# Tuning a nanobody against a PqqD family protein

The target is a PqqD family protein from Micromonosporaceae: MTGAAEPVYRVAPAGTAWRRAGDEIVVLDTTSSVYFGLDRSGALLWTRLVDGATSTELVAALTADTPVPAERAVADVRRFLDALLHHGLIQST

The starting nanobody, numbered sequentially along its chain: QVQLVETGGGLVQPGGSLRLSCTASGFALKDYPVTWYRQAPGKQRELVAVIEHMINNTNYTDSVRGRFTISRDNTKNMVYLQMNSLKPEDTAVYYCNVPDLNSWGQGTQVTVSS

Co-folded model of the target and the binder:
């Protein structure tokens, strides 16, 4: 049997609005009226999440843009996804 | 070598304001979550504020919420703690910390006294 598929993460289609501001992104949770700022790296990952992405794909995107050790990129992506999930800005399948 | 230096402490009257700065050398501060802690004499160190990496998500201990603001300036490799409406119980040594690197500064003294 094949290996297990990774979860795909995606920007929540309801309750989330966002706009690019320079090389950053501002996200609005329309339910709570709370804004979140994403820096350059966060904006990069957010753009992937609009179309849906696995953790592995996000790590690859981050390391292609910023030369950091793979171990650090994995930790950064995990923390980023956890924050977005906590605030209901993304969902997984 | 990784190093953190806090500046901006001092003596201030109740109700006053101070702005603390945390400057990093040897690494880019923008790439990590940054935490401010404080420790009063004879007390345990307590978390004050956190600013996340990649998403500008901040959190504060209840006693400072609404009075303190943590912020980041990536162009200067600095993190700040703006402290308004200071009270005598805010008197402590304030430390910035990057938990992922187990890196601490030497601290800066804040004294709130009439």
């Amino acid at each position: 049997m094949t290996g297990a598929a990774e979860p795909v993460y995606r920007v929540a289609p309801a309750g989330t609005a966002w706009r690019r501001a320079g090389d950053e992104i501002v996200v609005l949770d329309t339910t709570s009226s709370v804004y979140f700022g994403l820096d350059r790296s966060g904006a990069l990952l957010w753009t992937r999440l609009v179309d849906g992405a696995t953790s592995t794909e996000l790590v690859a995107a981050l390391t292609a843009d910023t030369p950091v050790p793979a171990e650090r990129a994995v930790a950064d992506v995990r923390r980023f996804l956890d924050a977005l999930l906590h605030h209901g800005l993304i969902q997984s399948t | 070598q990784v190093q953190l230096v806090e500046t901006g402490g001092g003596l201030v009257q109740p109700g006053g304001s101070l702005r603390l700065s945390c400057t990093a050398s040897g690494f880019a501060l923008k790439d990590y979550p940054v935490t401010w802690y404080r420790q009063a004499p004879g007390k345990q160190r307590e978390l004050v504020a956190v600013i996340e990496h990649m998403i500008n998500n901040t959190n504060y201990t209840d006693s400072v919420r609404g009075r303190f603001t943590i912020s980041r300036d990536n162009t200067k490799n600095m993190v700040y703690l703006q402290m308004n409406s200071l009270k005598p119980e805010d008197t402590a040594v304030y430390y910035c910390n990057v938990p992922d690197l187990n890196s601490w500064g030497q601290g800066t003294q804040v004294t709130v006294s009439s």

All structures and binding effects here are model predictions, so experiments might show something different.

## 1. I55K

Does I55K make a stronger or weaker binder?

Prediction: Much weaker. In the starting nanobody, our first parent, Ile55 sits in the CDR2 loop and nestles against the target's Phe36, Leu38 and Phe80. With lysine there, no reliable binding pose emerges. The likely cost is pushing a charge into a greasy patch that cannot compensate for it.

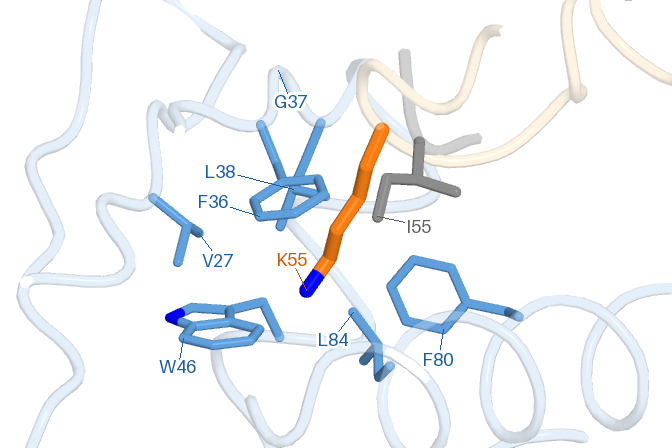
I55K laid onto the parent's pose, with the old side chain gray, the new one orange, and target residues including Phe36, Leu38 and Phe80 blue. Only one of the repeated predictions is pictured each time, with dashes for its possible hydrogen bonds; some don't hold up in repeat predictions, and the text doesn't count them.

## 2. M54E

Does M54E help or harm binding?

Prediction: It harms binding badly. The parent's Met54, also in CDR2, lies against the target's helical residues Ser41, Gly42, Leu45, Asp76 and Phe80, and shares a backbone hydrogen bond with target Asp39. The glutamate design cannot be placed with confidence. A carboxylate probably suits neither the nonpolar neighbors nor the nearby acid.

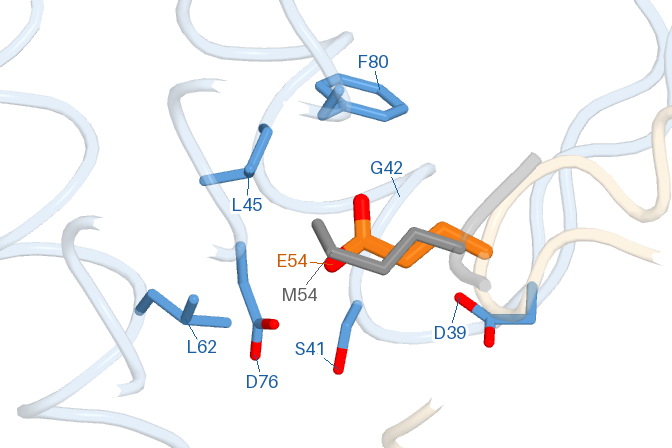
M54E laid onto the parent's pose, among target residues including Leu45, Asp76 and Phe80.

## 3. M54I

Does the nanobody bind better with M54I?

Prediction: No, worse. Isoleucine is still hydrophobic, yet no convincing pose replaces the one in which Met54 touches target Leu45 and Phe80. This suggests that shape matters too: a slim, flexible methionine may reach where a shorter, branched side chain cannot.

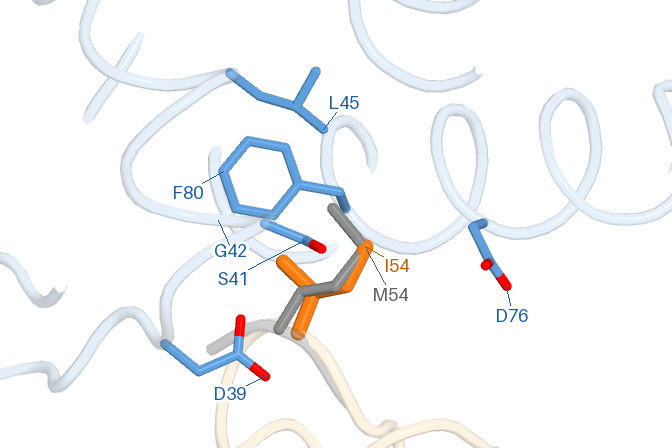
M54I with target Asp39, Ser41, Gly42, Leu45, Asp76 and Phe80.

## 4. E52F

Is E52F an upgrade or a downgrade for binding?

Prediction: Neither; it is a sideways move. The parent's Glu52, in CDR2, only grazes target Arg79, and phenylalanine finds no lasting partner. The binder's Asn57 gains a contact with target Phe36, to no clear benefit. The starting sequence remains the parent.

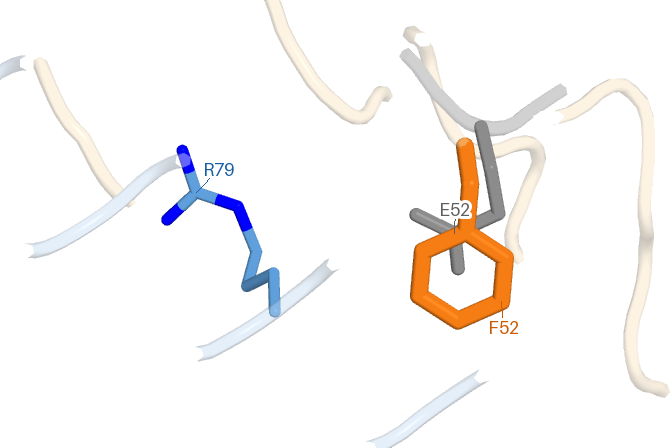
E52F with target Arg79.

## 5. N56G

What does N56G do to the strength of the complex?

Prediction: It weakens it. The parent's Asn56, in CDR2, rests against Gly37 on a target strand, and their backbones share a hydrogen bond. Glycine could in principle make that bond, but the design has no dependable pose. Its extra flexibility may loosen the loop, and the lost side-chain packing may also count.

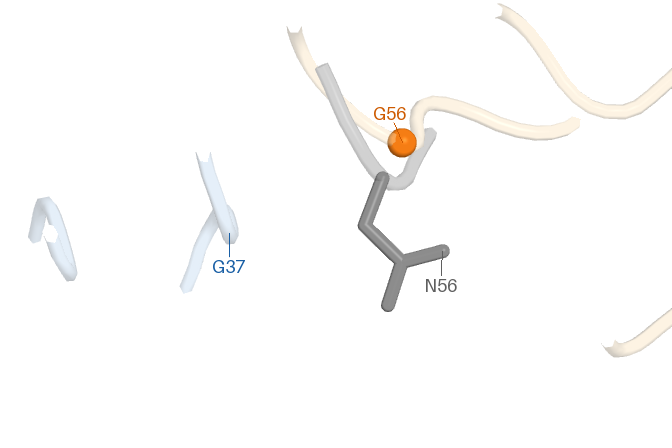
N56G with target Gly37.

## 6. N57E

Is N57E worth synthesizing if the goal is tighter binding?

Prediction: Yes, likely worth it. The parent's Asn57, in CDR2, hydrogen-bonds to target His87. Glutamate keeps that bond and also reaches target Ala83, a helical turn away. The added packing may help, as may giving histidine a charged hydrogen-bond acceptor. This design becomes the parent.

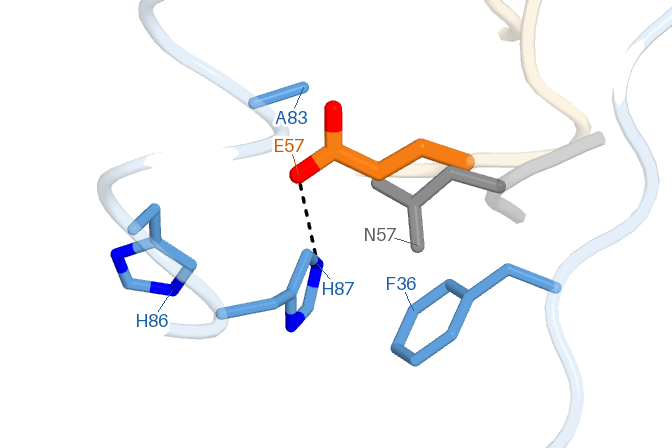
N57E with target Phe36, Ala83, His86 and His87.

## 7. D31Y

Would D31Y give a stronger or weaker binder?

Prediction: Neither; it is comparable to the parent. In CDR1, Asp31 hydrogen-bonds through its backbone to target Arg72. Tyrosine preserves this and adds contacts with target Thr66, Pro67 and Val68.

Elsewhere, binder Glu57 settles against target His87, while target Arg72 gains a salt bridge with binder Asp100 and loses its hydrogen bond with binder Tyr32. The wider footprint brings no predicted advantage, and the mutation is not kept.

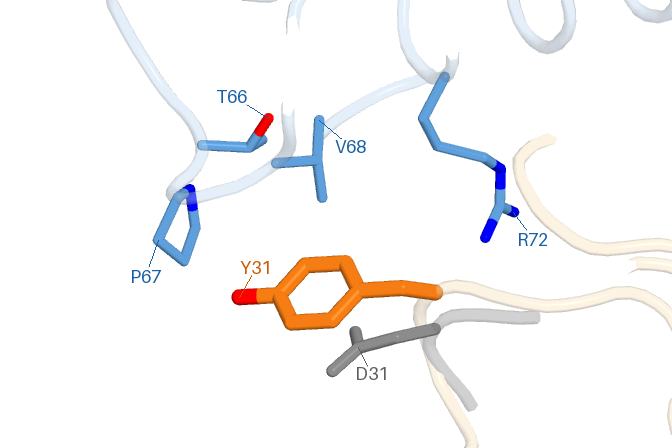
D31Y with target Thr66, Pro67, Val68 and Arg72.

## 8. P33A

Is P33A a help or a harm to binding?

Prediction: Neither, really. The parent's Pro33, in CDR1, leans on target Arg79, which alanine hardly reaches. Binder Glu52 picks up contact with that arginine, and binder Glu57 packs against target His87. These gains may offset two losses: binder His53's contact with target Asp76, and a hydrogen bond from the binder's Met54 backbone to target Asp39. Proline stays.

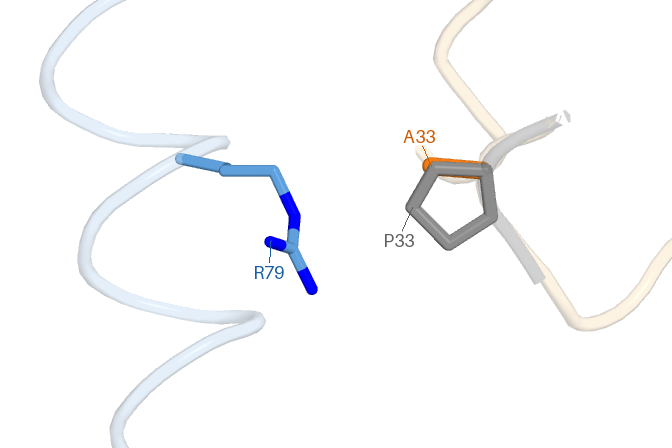
P33A with target Arg79.

## 9. D31E

Does the nanobody hold the target better with D31E?

Prediction: No, about the same. Both acids make the same hydrogen bond to target Arg72. It comes from the binder's backbone, which plausibly explains why aspartate, glutamate and tyrosine perform alike here. The parent is unchanged.

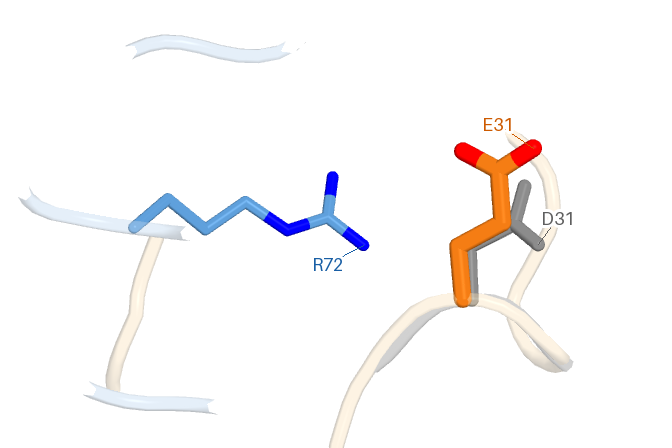
D31E with target Arg72.

## 10. I55V

Does I55V upgrade or downgrade binding?

Prediction: Neither; it comes out level. Valine is a carbon smaller than isoleucine but touches the same target residues, Phe36, Leu38 and Phe80. Binder Glu57 gains packing against target His87, while the binder's Met54 backbone loses a hydrogen bond to target Asp39. The patch seems to tolerate a smaller side chain that remains nonpolar. The parent keeps isoleucine.

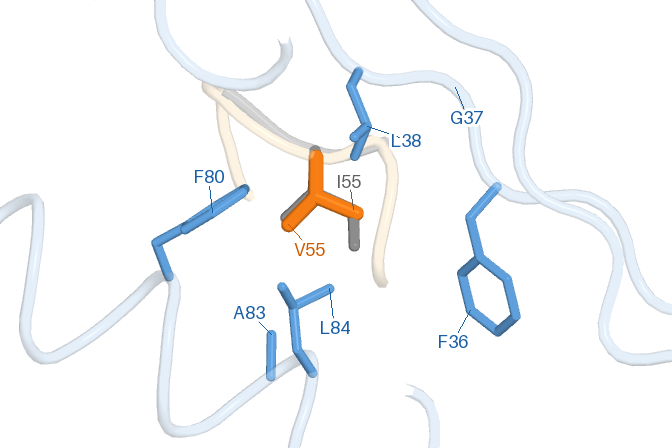
I55V among target residues including Phe36, Leu38 and Phe80.

## 11. N56H

How does N56H affect the strength of the complex?

Prediction: Nothing notable changes. In the current parent, Asn56 touches target Phe36 and Gly37, bonding to the Gly37 backbone through both its own backbone and its side chain. Histidine keeps the backbone bond and Gly37 contact, trading the rest for a hydrogen bond to target Glu24 and contact with target Asp39. Binder His53 also loses touch with target Asp76. The exchange appears even, and asparagine stays.

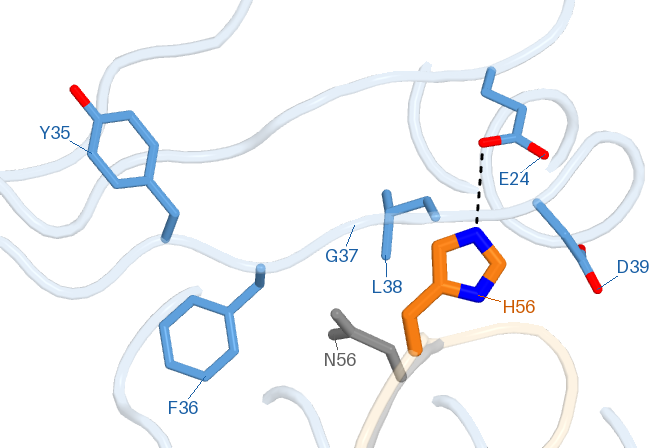
N56H among target residues including Glu24, Phe36, Gly37 and Asp39.

## 12. P33L

Is P33L worth making for tighter binding?

Prediction: Probably not; binding looks unchanged. Leucine rests on target Arg79, as proline does. As in the alanine design, binder Glu57 gains packing with target His87, binder His53 leaves target Asp76, and the binder's Met54 backbone gives up a bond to target Asp39. Nonpolar side chains of several sizes seem acceptable here, and the parent keeps proline.

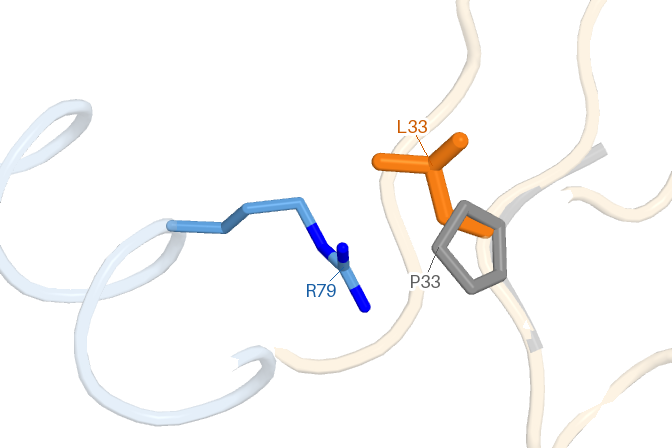
P33L with target Arg79.

## 13. N56Y

With N56Y, is the binder stronger or weaker?

Prediction: Neither; it is much as before. Tyrosine gives up asparagine's contact with target Phe36 and side-chain bond to target Gly37. It spreads over the target's Glu24, Gly37, Leu38 and Asp39 and hydrogen-bonds to Glu24, while binder Glu57 gains packing with target His87.

Asparagine, histidine and tyrosine all pair backbones with target Gly37, suggesting that this bond matters more than their differing side-chain contacts. The mutation is not carried forward.

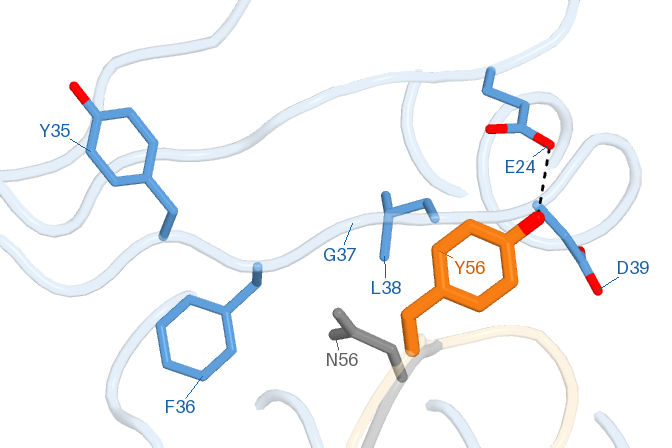
N56Y among target residues including Glu24, Gly37, Leu38 and Asp39.

## 14. I55K

Does I55K help or harm now that the parent carries N57E?

Prediction: It harms binding severely. Ile55's contacts with target Phe36, Leu38 and Phe80 again give way to a complex with no trustworthy pose. The gain two residues along the loop apparently cannot pay for a charge in this hydrophobic patch, so isoleucine stays.

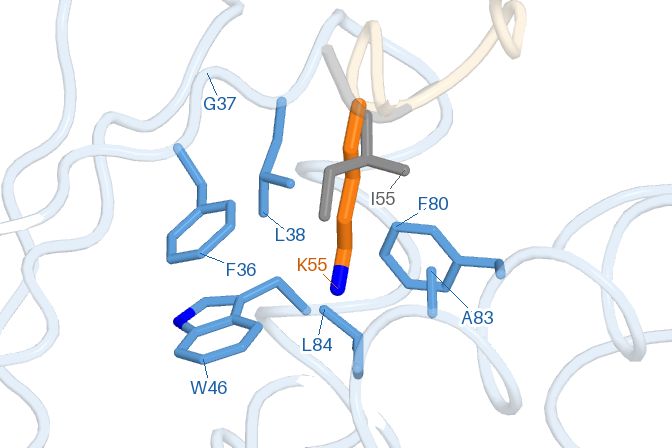
I55K laid onto the parent's pose, among target residues including Phe36, Leu38 and Phe80.

## 15. D100G

Does the nanobody bind the target better with D100G?

Prediction: Yes, better. The parent's Asp100, in CDR3, forms a salt bridge with target Arg79 but also sits near the negatively charged target Asp76. Glycine makes no consistent contact at all. Binder His53's contact with target Asp76 disappears too, as does a bond from the binder's Met54 backbone to target Asp39.

No new contact explains the gain. Relief from charge repulsion may outweigh the lost salt bridge, though a change in loop flexibility could contribute. The parent is now N57E/D100G.

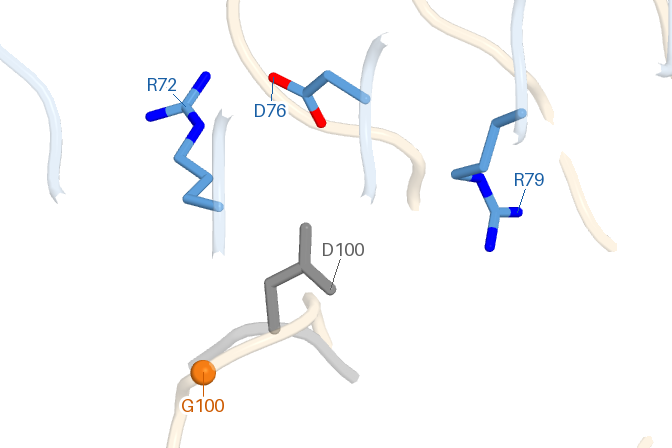
D100G with target Arg72, Asp76 and Arg79.

## 16. E57D

For binding, is E57D an upgrade or a downgrade?

Prediction: An upgrade. The parent's Glu57 touches target Ala83 and His87 and hydrogen-bonds to the histidine. Aspartate keeps both histidine interactions but no longer reaches the alanine, so that contact looks dispensable. The contacts alone do not explain the improvement; perhaps the shorter acid sacrifices less freedom of movement on binding. Asp57 joins Gly100 in the new parent.

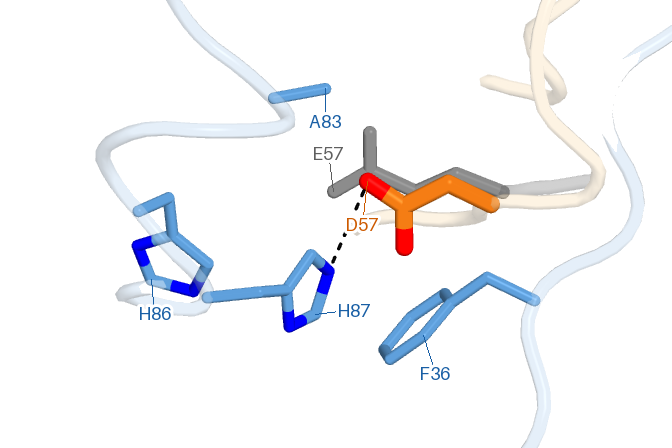
E57D with target Phe36, Ala83, His86 and His87.

## 17. P33D

What does P33D do to the strength of the complex?

Prediction: It weakens it greatly. Aspartate retains proline's contact with target Arg79 and adds a salt bridge to it, but also brings a negative charge close to target Asp76. Meanwhile, binder Glu52 loses the salt bridge it makes with that arginine in this parent. The design probably just swaps one bridge for another while adding repulsion, so proline stays.

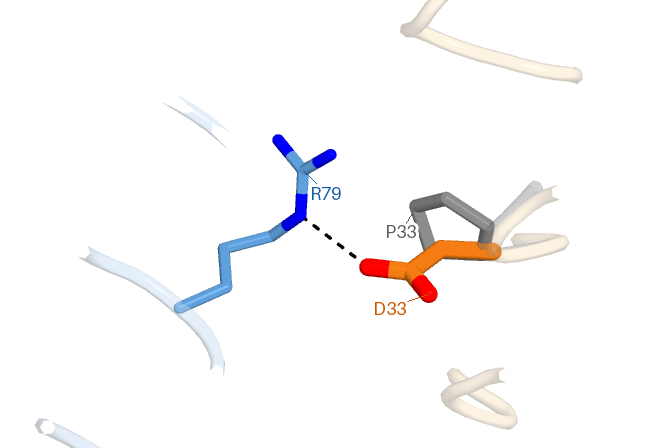
P33D with target Arg79.

## The best design

The best design is N57D/D100G relative to the starting nanobody: QVQLVETGGGLVQPGGSLRLSCTASGFALKDYPVTWYRQAPGKQRELVAVIEHMINDTNYTDSVRGRFTISRDNTKNMVYLQMNSLKPEDTAVYYCNVPGLNSWGQGTQVTVSS

It is predicted to bind far better than the start, although confidence in its modelled interface is only moderate.

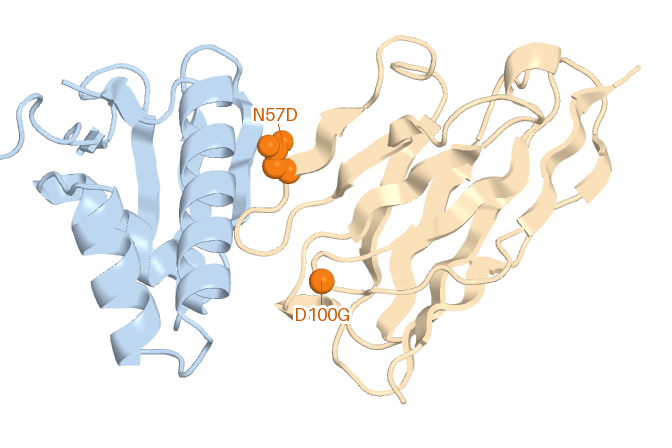
The whole final complex, with the target pale blue, the binder pale orange, and the N57D/D100G changes as orange spheres.

## What this target wants from a binder

The predictions favor an interface carried by CDR2 positions 54 to 57. At binder position 54 they prefer methionine, which fits against the target's helical surface around Leu45 and Phe80 and retains a backbone-to-backbone bond with target Asp39. Position 55 calls for a nonpolar side chain, isoleucine or valine, against target Phe36, Leu38 and Phe80. Position 56 accepts asparagine, histidine or tyrosine, each pairing its backbone with target Gly37. At position 57, the predictions favor an acid facing target His87, with aspartate ahead of glutamate.

The edges look more forgiving. Binder position 31 reaches target Arg72 through its backbone and tolerates quite different side chains, while position 33 accepts proline, alanine or leucine beside target Arg79. Bulkier residues at these two positions bring no predicted gain.

The predictions argue against glutamate or isoleucine at binder position 54, lysine at 55 and glycine at 56. They also disfavor aspartate at 33 and at 100, where glycine does better. Target Arg79 offers a salt bridge at both positions, but target Asp76 lies close by, and an acid that approaches both is expected to cost more than it earns.